# Edits to an antibody Fv against Bacillus XkdD

The target was the phage-like element PBSX protein XkdD from Bacillus.

Target sequence: MKVLAKTKQAEKSPAPWRAVPCGDTKPIYIYSAYSEEEKERFPYSNGRLIAAVFDLSSYSQKSNASLMAAAPELLEASKAALDFLKGNSIHSKERIIQLLEKAEASAAPKRGGNKT

Starting Fv, numbered sequentially along each chain: VH: EVQLVESGGGLVQPGGSLRLSCAASGFTISDFFMNWVRQAPGKGLEWVGEIRNKKRGSTTHYAESVKGRFTISRDDSKNSLYLQMNSLKTEDTAVYYCARPGGPDPDTDDPNAYESPWGQGTTVTVSS VL: DIVMTQTPLSLSVTPGQPASISCKSSQSLDDYNGRNGLNWVLQKPGQSPQRLIYENFIQGSGVPDRFSGSGSGTDFTLKISRVEAEDVGVYYCMQDLKLLTFGQGTKLEIK

Co-folded model of the target and the binder:
């Protein structure tokens, strides 16, 4: 049965988050997803800008940006794992493992140059 | 690398027709919103129209000055954008650019998708 | 249509000095989430336009750090901290919130 219910605005920006590069030495910008309605209103936008990741000489900018963009998936996996360990999960152990593995993969930087 | 190359400009009489082409390389043109922008001699840039990506139904929108006379289309097999110009007027004389002014829908992680290329332009002269 | 108004229309600058170009829109370019649709485009003499700045302050690929955008709502500014000879050309503001519209352009010359 379909029920139209009032929803509260989410406290956190909607997943997925994406890291958008702008070239060498420039910040990598983190965007949250637009709904389909928002994409119709703002079709030339990358999404909702929420953060900038600066280039640090001693640390990988791409690694930091990938980790930050994975925050929603990491949080989801952590909550699901915690619920499972507390005995309150609706998910199987196999499902929890899949969520954790996906979140960990999302947090790793994408490797543009490792194809060969 | 992403590139756009316009062609098909020339000299045409008022009331005539002309079809411009824009060949894209380095990206799939149907995944993006594409635009035509023109520049009359000694004047500024003027938006002509857009065609939206395939995901958004390839819908088109036009500047009021060209609505009903110009038609934007795409041929995915040739990775090309077109501008059909009918009932041409002297005030349509301009350099015509194709451009990708923004990125795709936000759900891409391809870094080249966020570049905003312009072509070199093709000249249309409408003169008696 | 959203009308974009630039000032000045012409600017003459000594090399090494700063430059500033103003753009006003007839409607707010901000959305309720802080995004705005303000872009800066440069057309150098004899060349095609190129995007310098998008989303008000984000530099395009290969754009030098001396170019910066600022502003919000309806009032926007492009700044060049130290003008160089290669910066000559016509600068356009452009909005992409509702279709596209351009300002009149500001011609920058070296004095």

All structures and effects on binding described here were predicted by computation, and none was measured.

## VL D30S

The first mutant replaced D30 in CDR-L1, which had no consistent contact with the target, with serine. Computed binding was essentially unchanged, and the starting design remained the running best. Serine did not engage the target either, so the charge at this position probably mattered little.

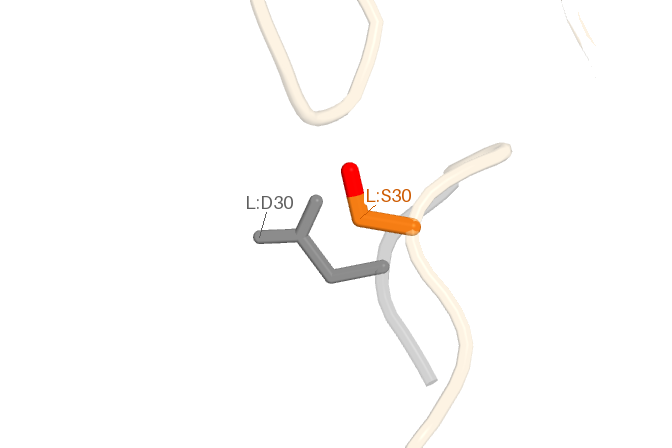
VL D30S, with the old side chain in gray and the new one in orange; target residues, blue in the close-ups, are too distant to appear here. The close-ups each come from a single predicted structure, whose polar contacts are dashed; the text counts only contacts that most of the models share.

## VL Y32G

Y32 in CDR-L1, which only grazed the target's helical residue E38, was changed to glycine. The calculation favored this mutant, and it became the running best. G32 made no lasting contact itself, but nearby VL R35 gained a hydrogen bond to the backbone of target G47 and packed against target R48. Removing a large, little-used ring may have let the loop settle more comfortably against the target.

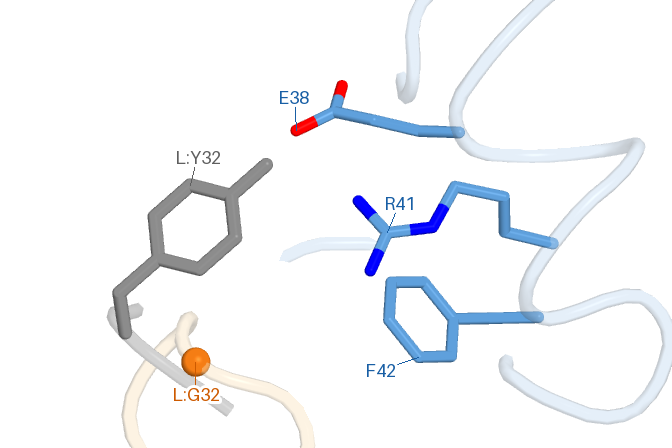
VL Y32G with target E38, R41 and F42.

## VH P101S

Serine was substituted for P101 in CDR-H3, whose ring rested against Y44 in a target loop. The mutant scored below the running best, and proline stayed. Serine still touched Y44, while VL N33 gained packing with target Y34 and VL R35 lost its packing with target R48. Proline restrains the backbone and offers a nonpolar surface, and either property may have suited the tyrosine better than a small, flexible polar residue did.

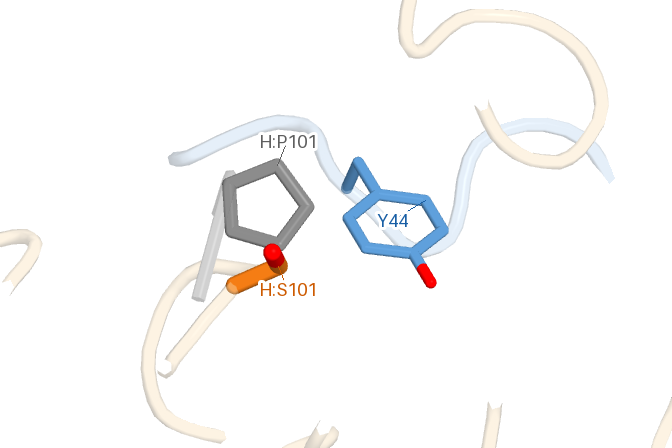
VH P101S beside target Y44.

## VH N112F/VL F57N

This mutant changed both chains. VH N112 in CDR-H3 had no regular partner on the target, whereas VL F57 in CDR-L2 lay against L49 in a target strand. Computed binding went down, and neither edit was kept.

The Fv shifted on the target. The new VH phenylalanine met target G113, but the new VL asparagine did not hold on to L49. The salt bridge from VH D107 to target K39 also disappeared, along with the contacts of VL R35 with target G47 and R48. Losing the hydrophobic pairing with L49 was a plausible cause, although neither edit was tested alone.

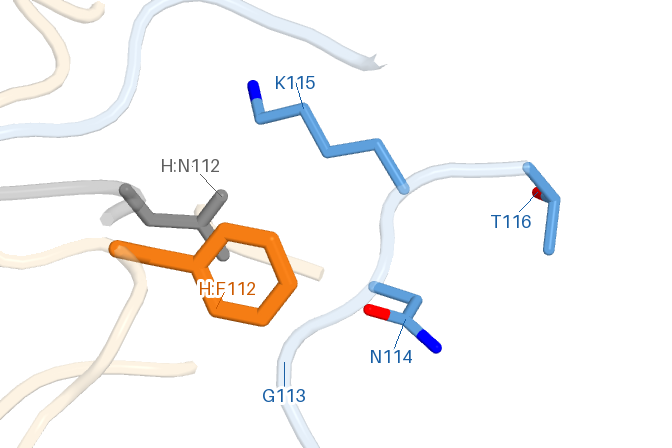
VH N112F with target G113, N114, K115 and T116.

## VH F33V

F33 in CDR-H1 packed against target P43 and Y44 and was reduced to valine. The calculation showed no clear preference, so the running best kept phenylalanine. Valine reached both of the same residues, suggesting that a smaller hydrophobic side chain could do this job.

Elsewhere, VH R56 traded its salt bridge with target E36 for packing on P43 and hydrogen bonds to the backbone of target K39 and P43. CDR-L1 lost contacts with target G47 and R48. These gains and losses may have roughly cancelled.

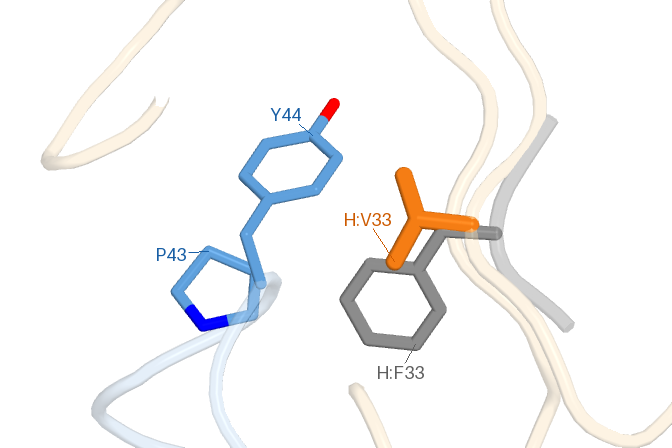
VH F33V with target P43 and Y44, the old binder laid onto the new pose.

## VL E55F

E55 in CDR-L2 both hydrogen-bonded to and lay against Y31 in a target strand. Replacing it with phenylalanine was strongly disfavored by the calculation, and the edit was dropped. The mutant could not be placed reliably on the target, so its contacts could not be read. Phenylalanine cannot replace a carboxylate as a hydrogen-bond partner, and its rigid ring may also have crowded this polar site.

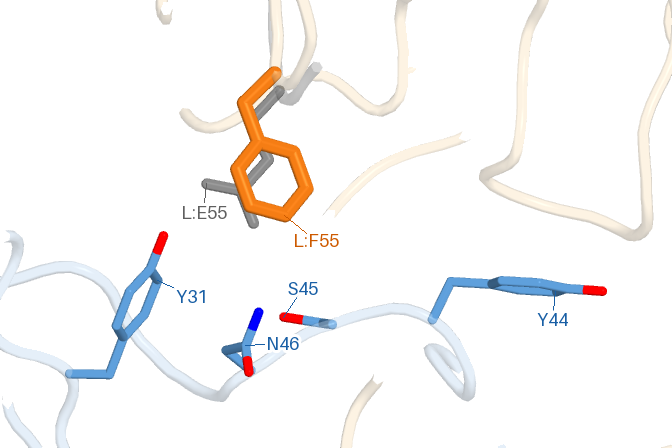
VL E55F with target Y31, Y44, S45 and N46.

## VL D96N

D96 in CDR-L3, another of the residues packed around target Y44, was changed to its neutral counterpart, asparagine. The edit was computed to be unfavorable and was not carried forward. Asparagine kept the Y44 contact, VH P111 picked up target G112, and VL R35 lost its hydrogen bond to the backbone of target G47. The contacts did not explain the result well, since that bond had also been lost with VH F33V at no clear cost.

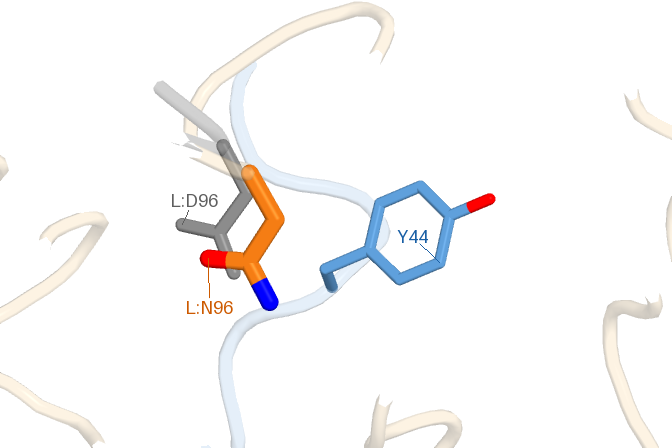
VL D96N beside target Y44.

## VH P104K

Lysine replaced P104, a CDR-H3 residue with no persistent target contact. This edit was expected to hurt binding, and the running best stood. The lysine sat close to target R18, bringing positive charges together, and VL R35 let go of target G47 and R48. Repulsion was a likely contributor, perhaps joined by the loss of proline's restraint on the loop.

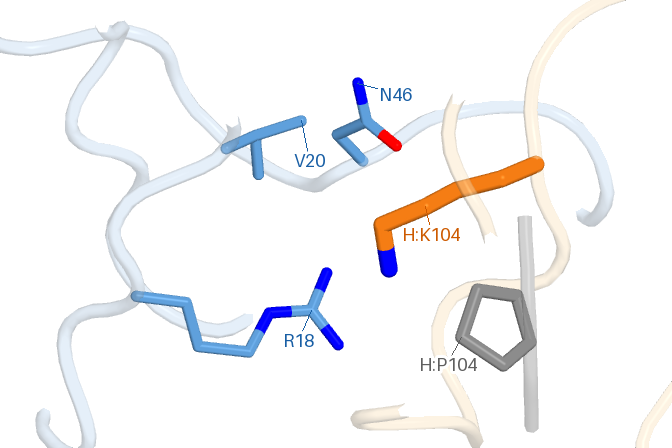
VH P104K with target R18, V20 and N46, the old binder superimposed on the new pose.

## VL Q59L

Q59 in CDR-L2 lay against target K26 and formed a hydrogen bond with it. With leucine in its place, computed binding went down sharply, so glutamine was retained. Leucine preserved the packing but could not make the bond. VL R35 also moved off target G47, R48 and L49 and onto S45. The lysine's charged tip probably needed a polar partner here, a role that a hydrocarbon of similar size could not fill.

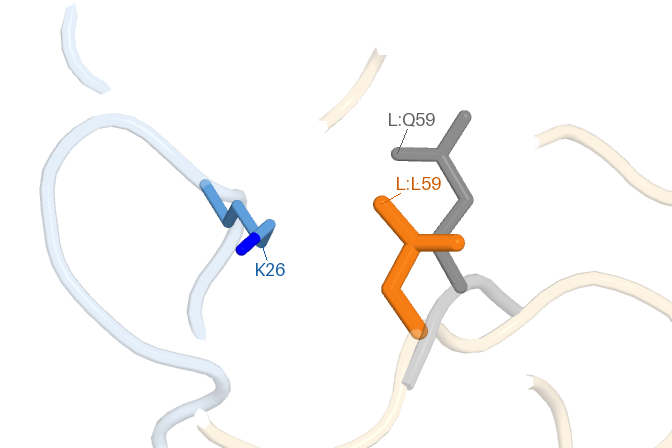
VL Q59L beside target K26.

## VH F33W

This mutant put tryptophan at VH position 33, where phenylalanine contacted target P43 and Y44. It scored far below the running best and was discarded. The prediction gave no trustworthy arrangement of the complex. Taken with the neutral result for valine, this suggested a size limit: the site accepted a smaller hydrophobic group but probably had no room for an indole.

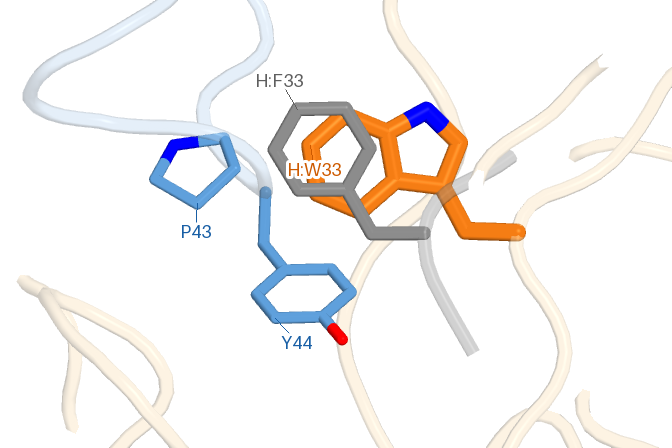
VH F33W with target P43 and Y44.

## VH G103P

G103 in CDR-H3, in only marginal contact with target N46, was replaced with proline. Computed binding went up, and the edit joined VL Y32G in the running best.

Proline packed against target Y44, and the Fv shifted its position. VL R35 left target G47, R48 and L49 to lie against S45 and hydrogen-bond to the Y44 backbone. The proline may have helped both by adding nonpolar surface around the tyrosine and by stiffening a loop that glycine had left flexible.

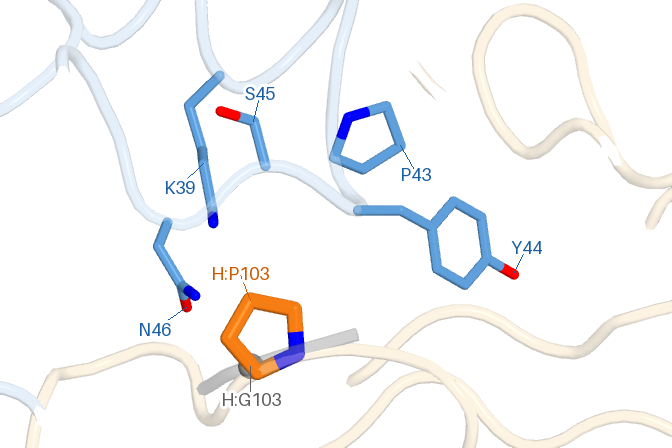
VH G103P with target K39, P43, Y44, S45 and N46.

## VL D31V

Valine was tried in place of D31 in CDR-L1, which hydrogen-bonded to target Y34 and rested on target F42. The mutant scored about level with the running best and was not adopted. Valine kept the F42 contact without the hydrogen bond, and VL E55 stopped packing against target Y31. Either the bond to Y34 was worth little, or a more hydrophobic neighbor for F42 made up for it.

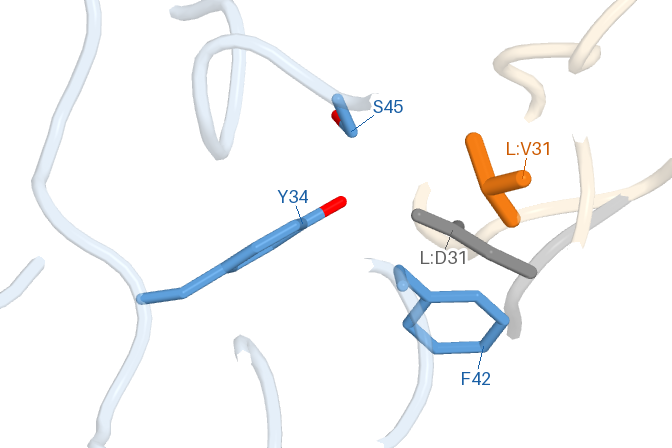
VL D31V with target Y34, F42 and S45.

## VL D96S/L97T

Two adjacent CDR-L3 residues changed together: D96, which touched target Y44, became serine, and L97, which touched target F42, became threonine. The pair was computed to be favorable, and both edits entered the running best.

Each new residue kept its predecessor's partner. Farther away, VH Y114 and VL E55 gained packing with target N46, and E55 gave up its packing with target Y31. VL R35 moved from target Y44 and S45 back to L49. Smaller side chains may have allowed the target loop to seat better. That would fit the earlier asparagine at VL 96, which removed the charge without reducing size, but neither edit could be credited separately.

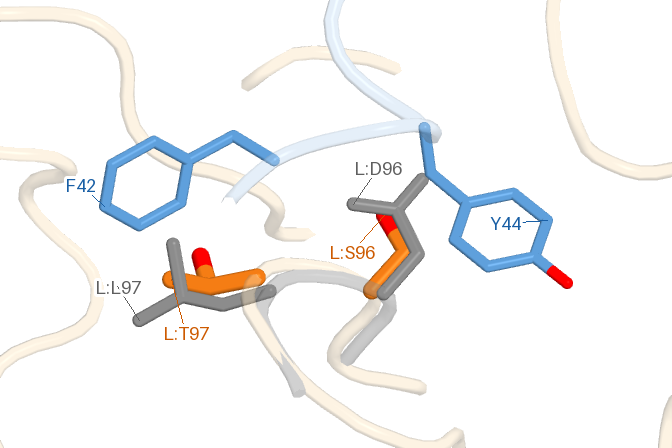
VL D96S/L97T with target F42 and Y44.

## VL S61H

S61 in CDR-L2 lightly brushed target C22 and G23 and was changed to histidine. Computed binding hardly moved, and serine stayed. Histidine made the same glancing contacts, so this position probably lay at the rim of the interface, with room for a larger side chain but little for it to grip.

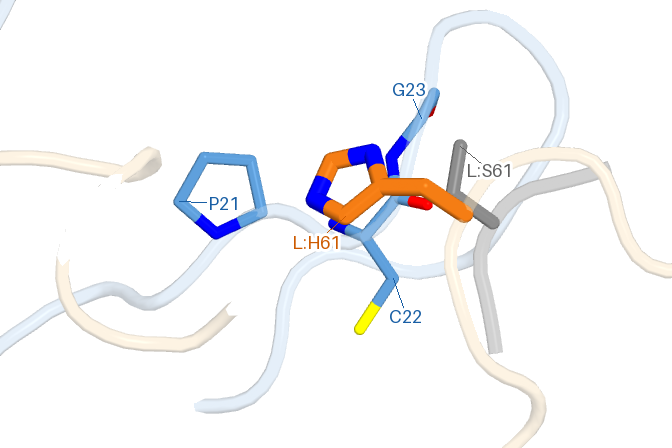
VL S61H with target P21, C22 and G23.

## VH Y114M

Y114 in CDR-H3 hydrogen-bonded to target R18 and packed against target V20 and N46. Its replacement by methionine was computed to be highly unfavorable, and tyrosine was kept.

Methionine held only the V20 contact. VH D107 also lost its packing with R18, and VH R56 lost its salt bridge to target E40. New packing of VH R56 and P106 on target K39 evidently did not compensate, nor did the separation of VH D105 from the similarly charged target E36. Tyrosine probably suited this site because it combined a broad ring with a hydrogen-bonding hydroxyl.

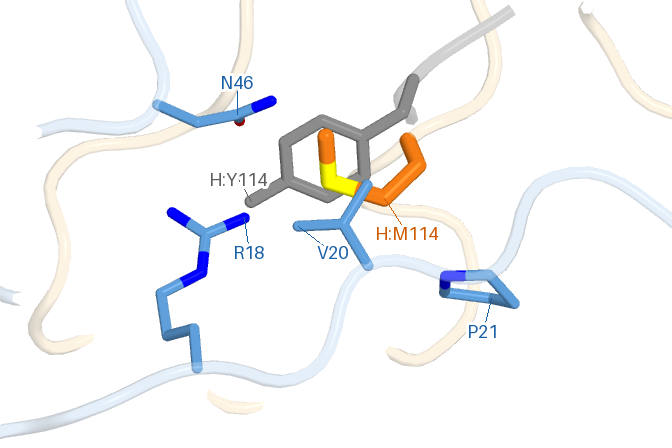
VH Y114M with target R18, V20, P21 and N46.

## VH D109G

Glycine replaced D109 in CDR-H3, which only skimmed target A19. The calculation disfavored the edit, leaving the running best unchanged. Glycine had no stable contact, and losses spread along the loop: the salt bridge from VH D105 to target K39, the packing of VH P111 on target P21, and the hydrogen bond from VH Y114 to target R18. The aspartate may therefore have served mainly to maintain a loop shape that positioned its neighbors.

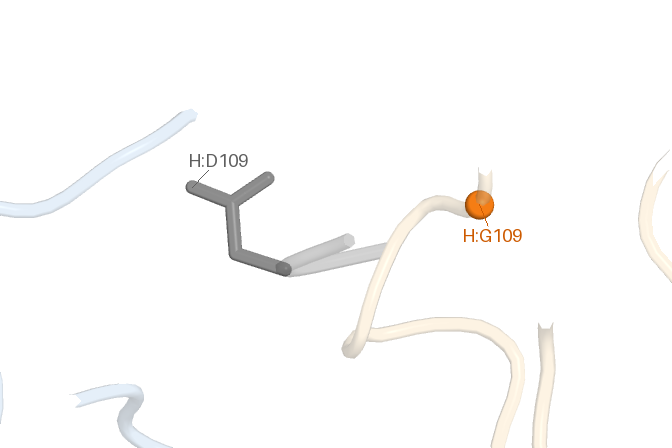
VH D109G, with the old binder laid onto the new pose and no target residue near enough to be drawn.

## The design with VH G103P and VL Y32G/D96S/L97T

The best design overall was: VH: EVQLVESGGGLVQPGGSLRLSCAASGFTISDFFMNWVRQAPGKGLEWVGEIRNKKRGSTTHYAESVKGRFTISRDDSKNSLYLQMNSLKTEDTAVYYCARPGPPDPDTDDPNAYESPWGQGTTVTVSS VL: DIVMTQTPLSLSVTPGQPASISCKSSQSLDDGNGRNGLNWVLQKPGQSPQRLIYENFIQGSGVPDRFSGSGSGTDFTLKISRVEAEDVGVYYCMQSTKLLTFGQGTKLEIK

It carried VH G103P and VL Y32G/D96S/L97T and scored far above the starting Fv, although its interface was predicted with only moderate confidence.

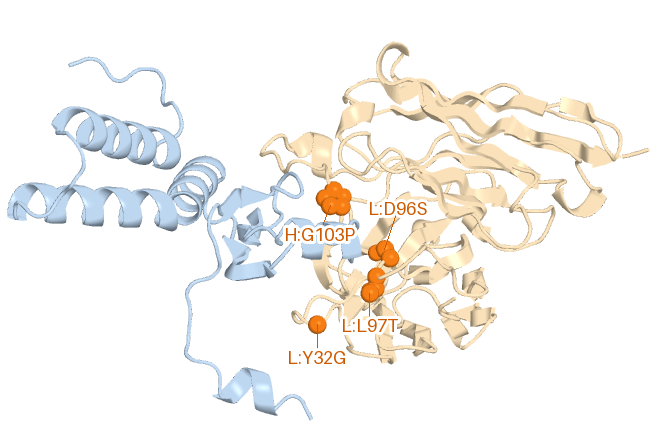
The whole final complex, with the target in pale blue, the binder in pale orange and the side chains of VH G103P and VL Y32G/D96S/L97T as orange spheres.

## What the predictions favored against XkdD

The modelled interface centered on the target loop from F42 to N46, above all Y44. VH N35 and E50 hydrogen-bonded to this tyrosine, while VH F33, P101 and P103 and VL S96 and L100 packed around it. The predictions favored compact side chains here: proline at VH 101 and 103, phenylalanine or valine at VH 33, and serine and threonine together at VL 96 and 97. They also preferred glycine to tyrosine at VL 32.

Around that center, the calculation favored side chains able to hydrogen-bond: tyrosine at VH 114 for target R18, glutamate at VL 55 for target Y31, and glutamine at VL 59 for target K26. The final model also paired opposite charges, though these binder positions were never edited. VH R52, K55 and R56 met the acidic patch of target E36 and E40, VH D105 and D107 met target K39, D107 also reached target R18, and VL D65 met target K26.

The edits most clearly to avoid, by these predictions, were tryptophan at VH 33 and nonpolar replacements at VH 114, VL 55 and VL 59. Lysine near target R18, asparagine at VL 96, and more flexible residues at VH 101 or 109 were also expected to hurt. Overall, the predictions favored a binder that enclosed target Y44 without crowding it, held CDR-H3 in shape, and supplied polar partners for target R18, K26 and Y31.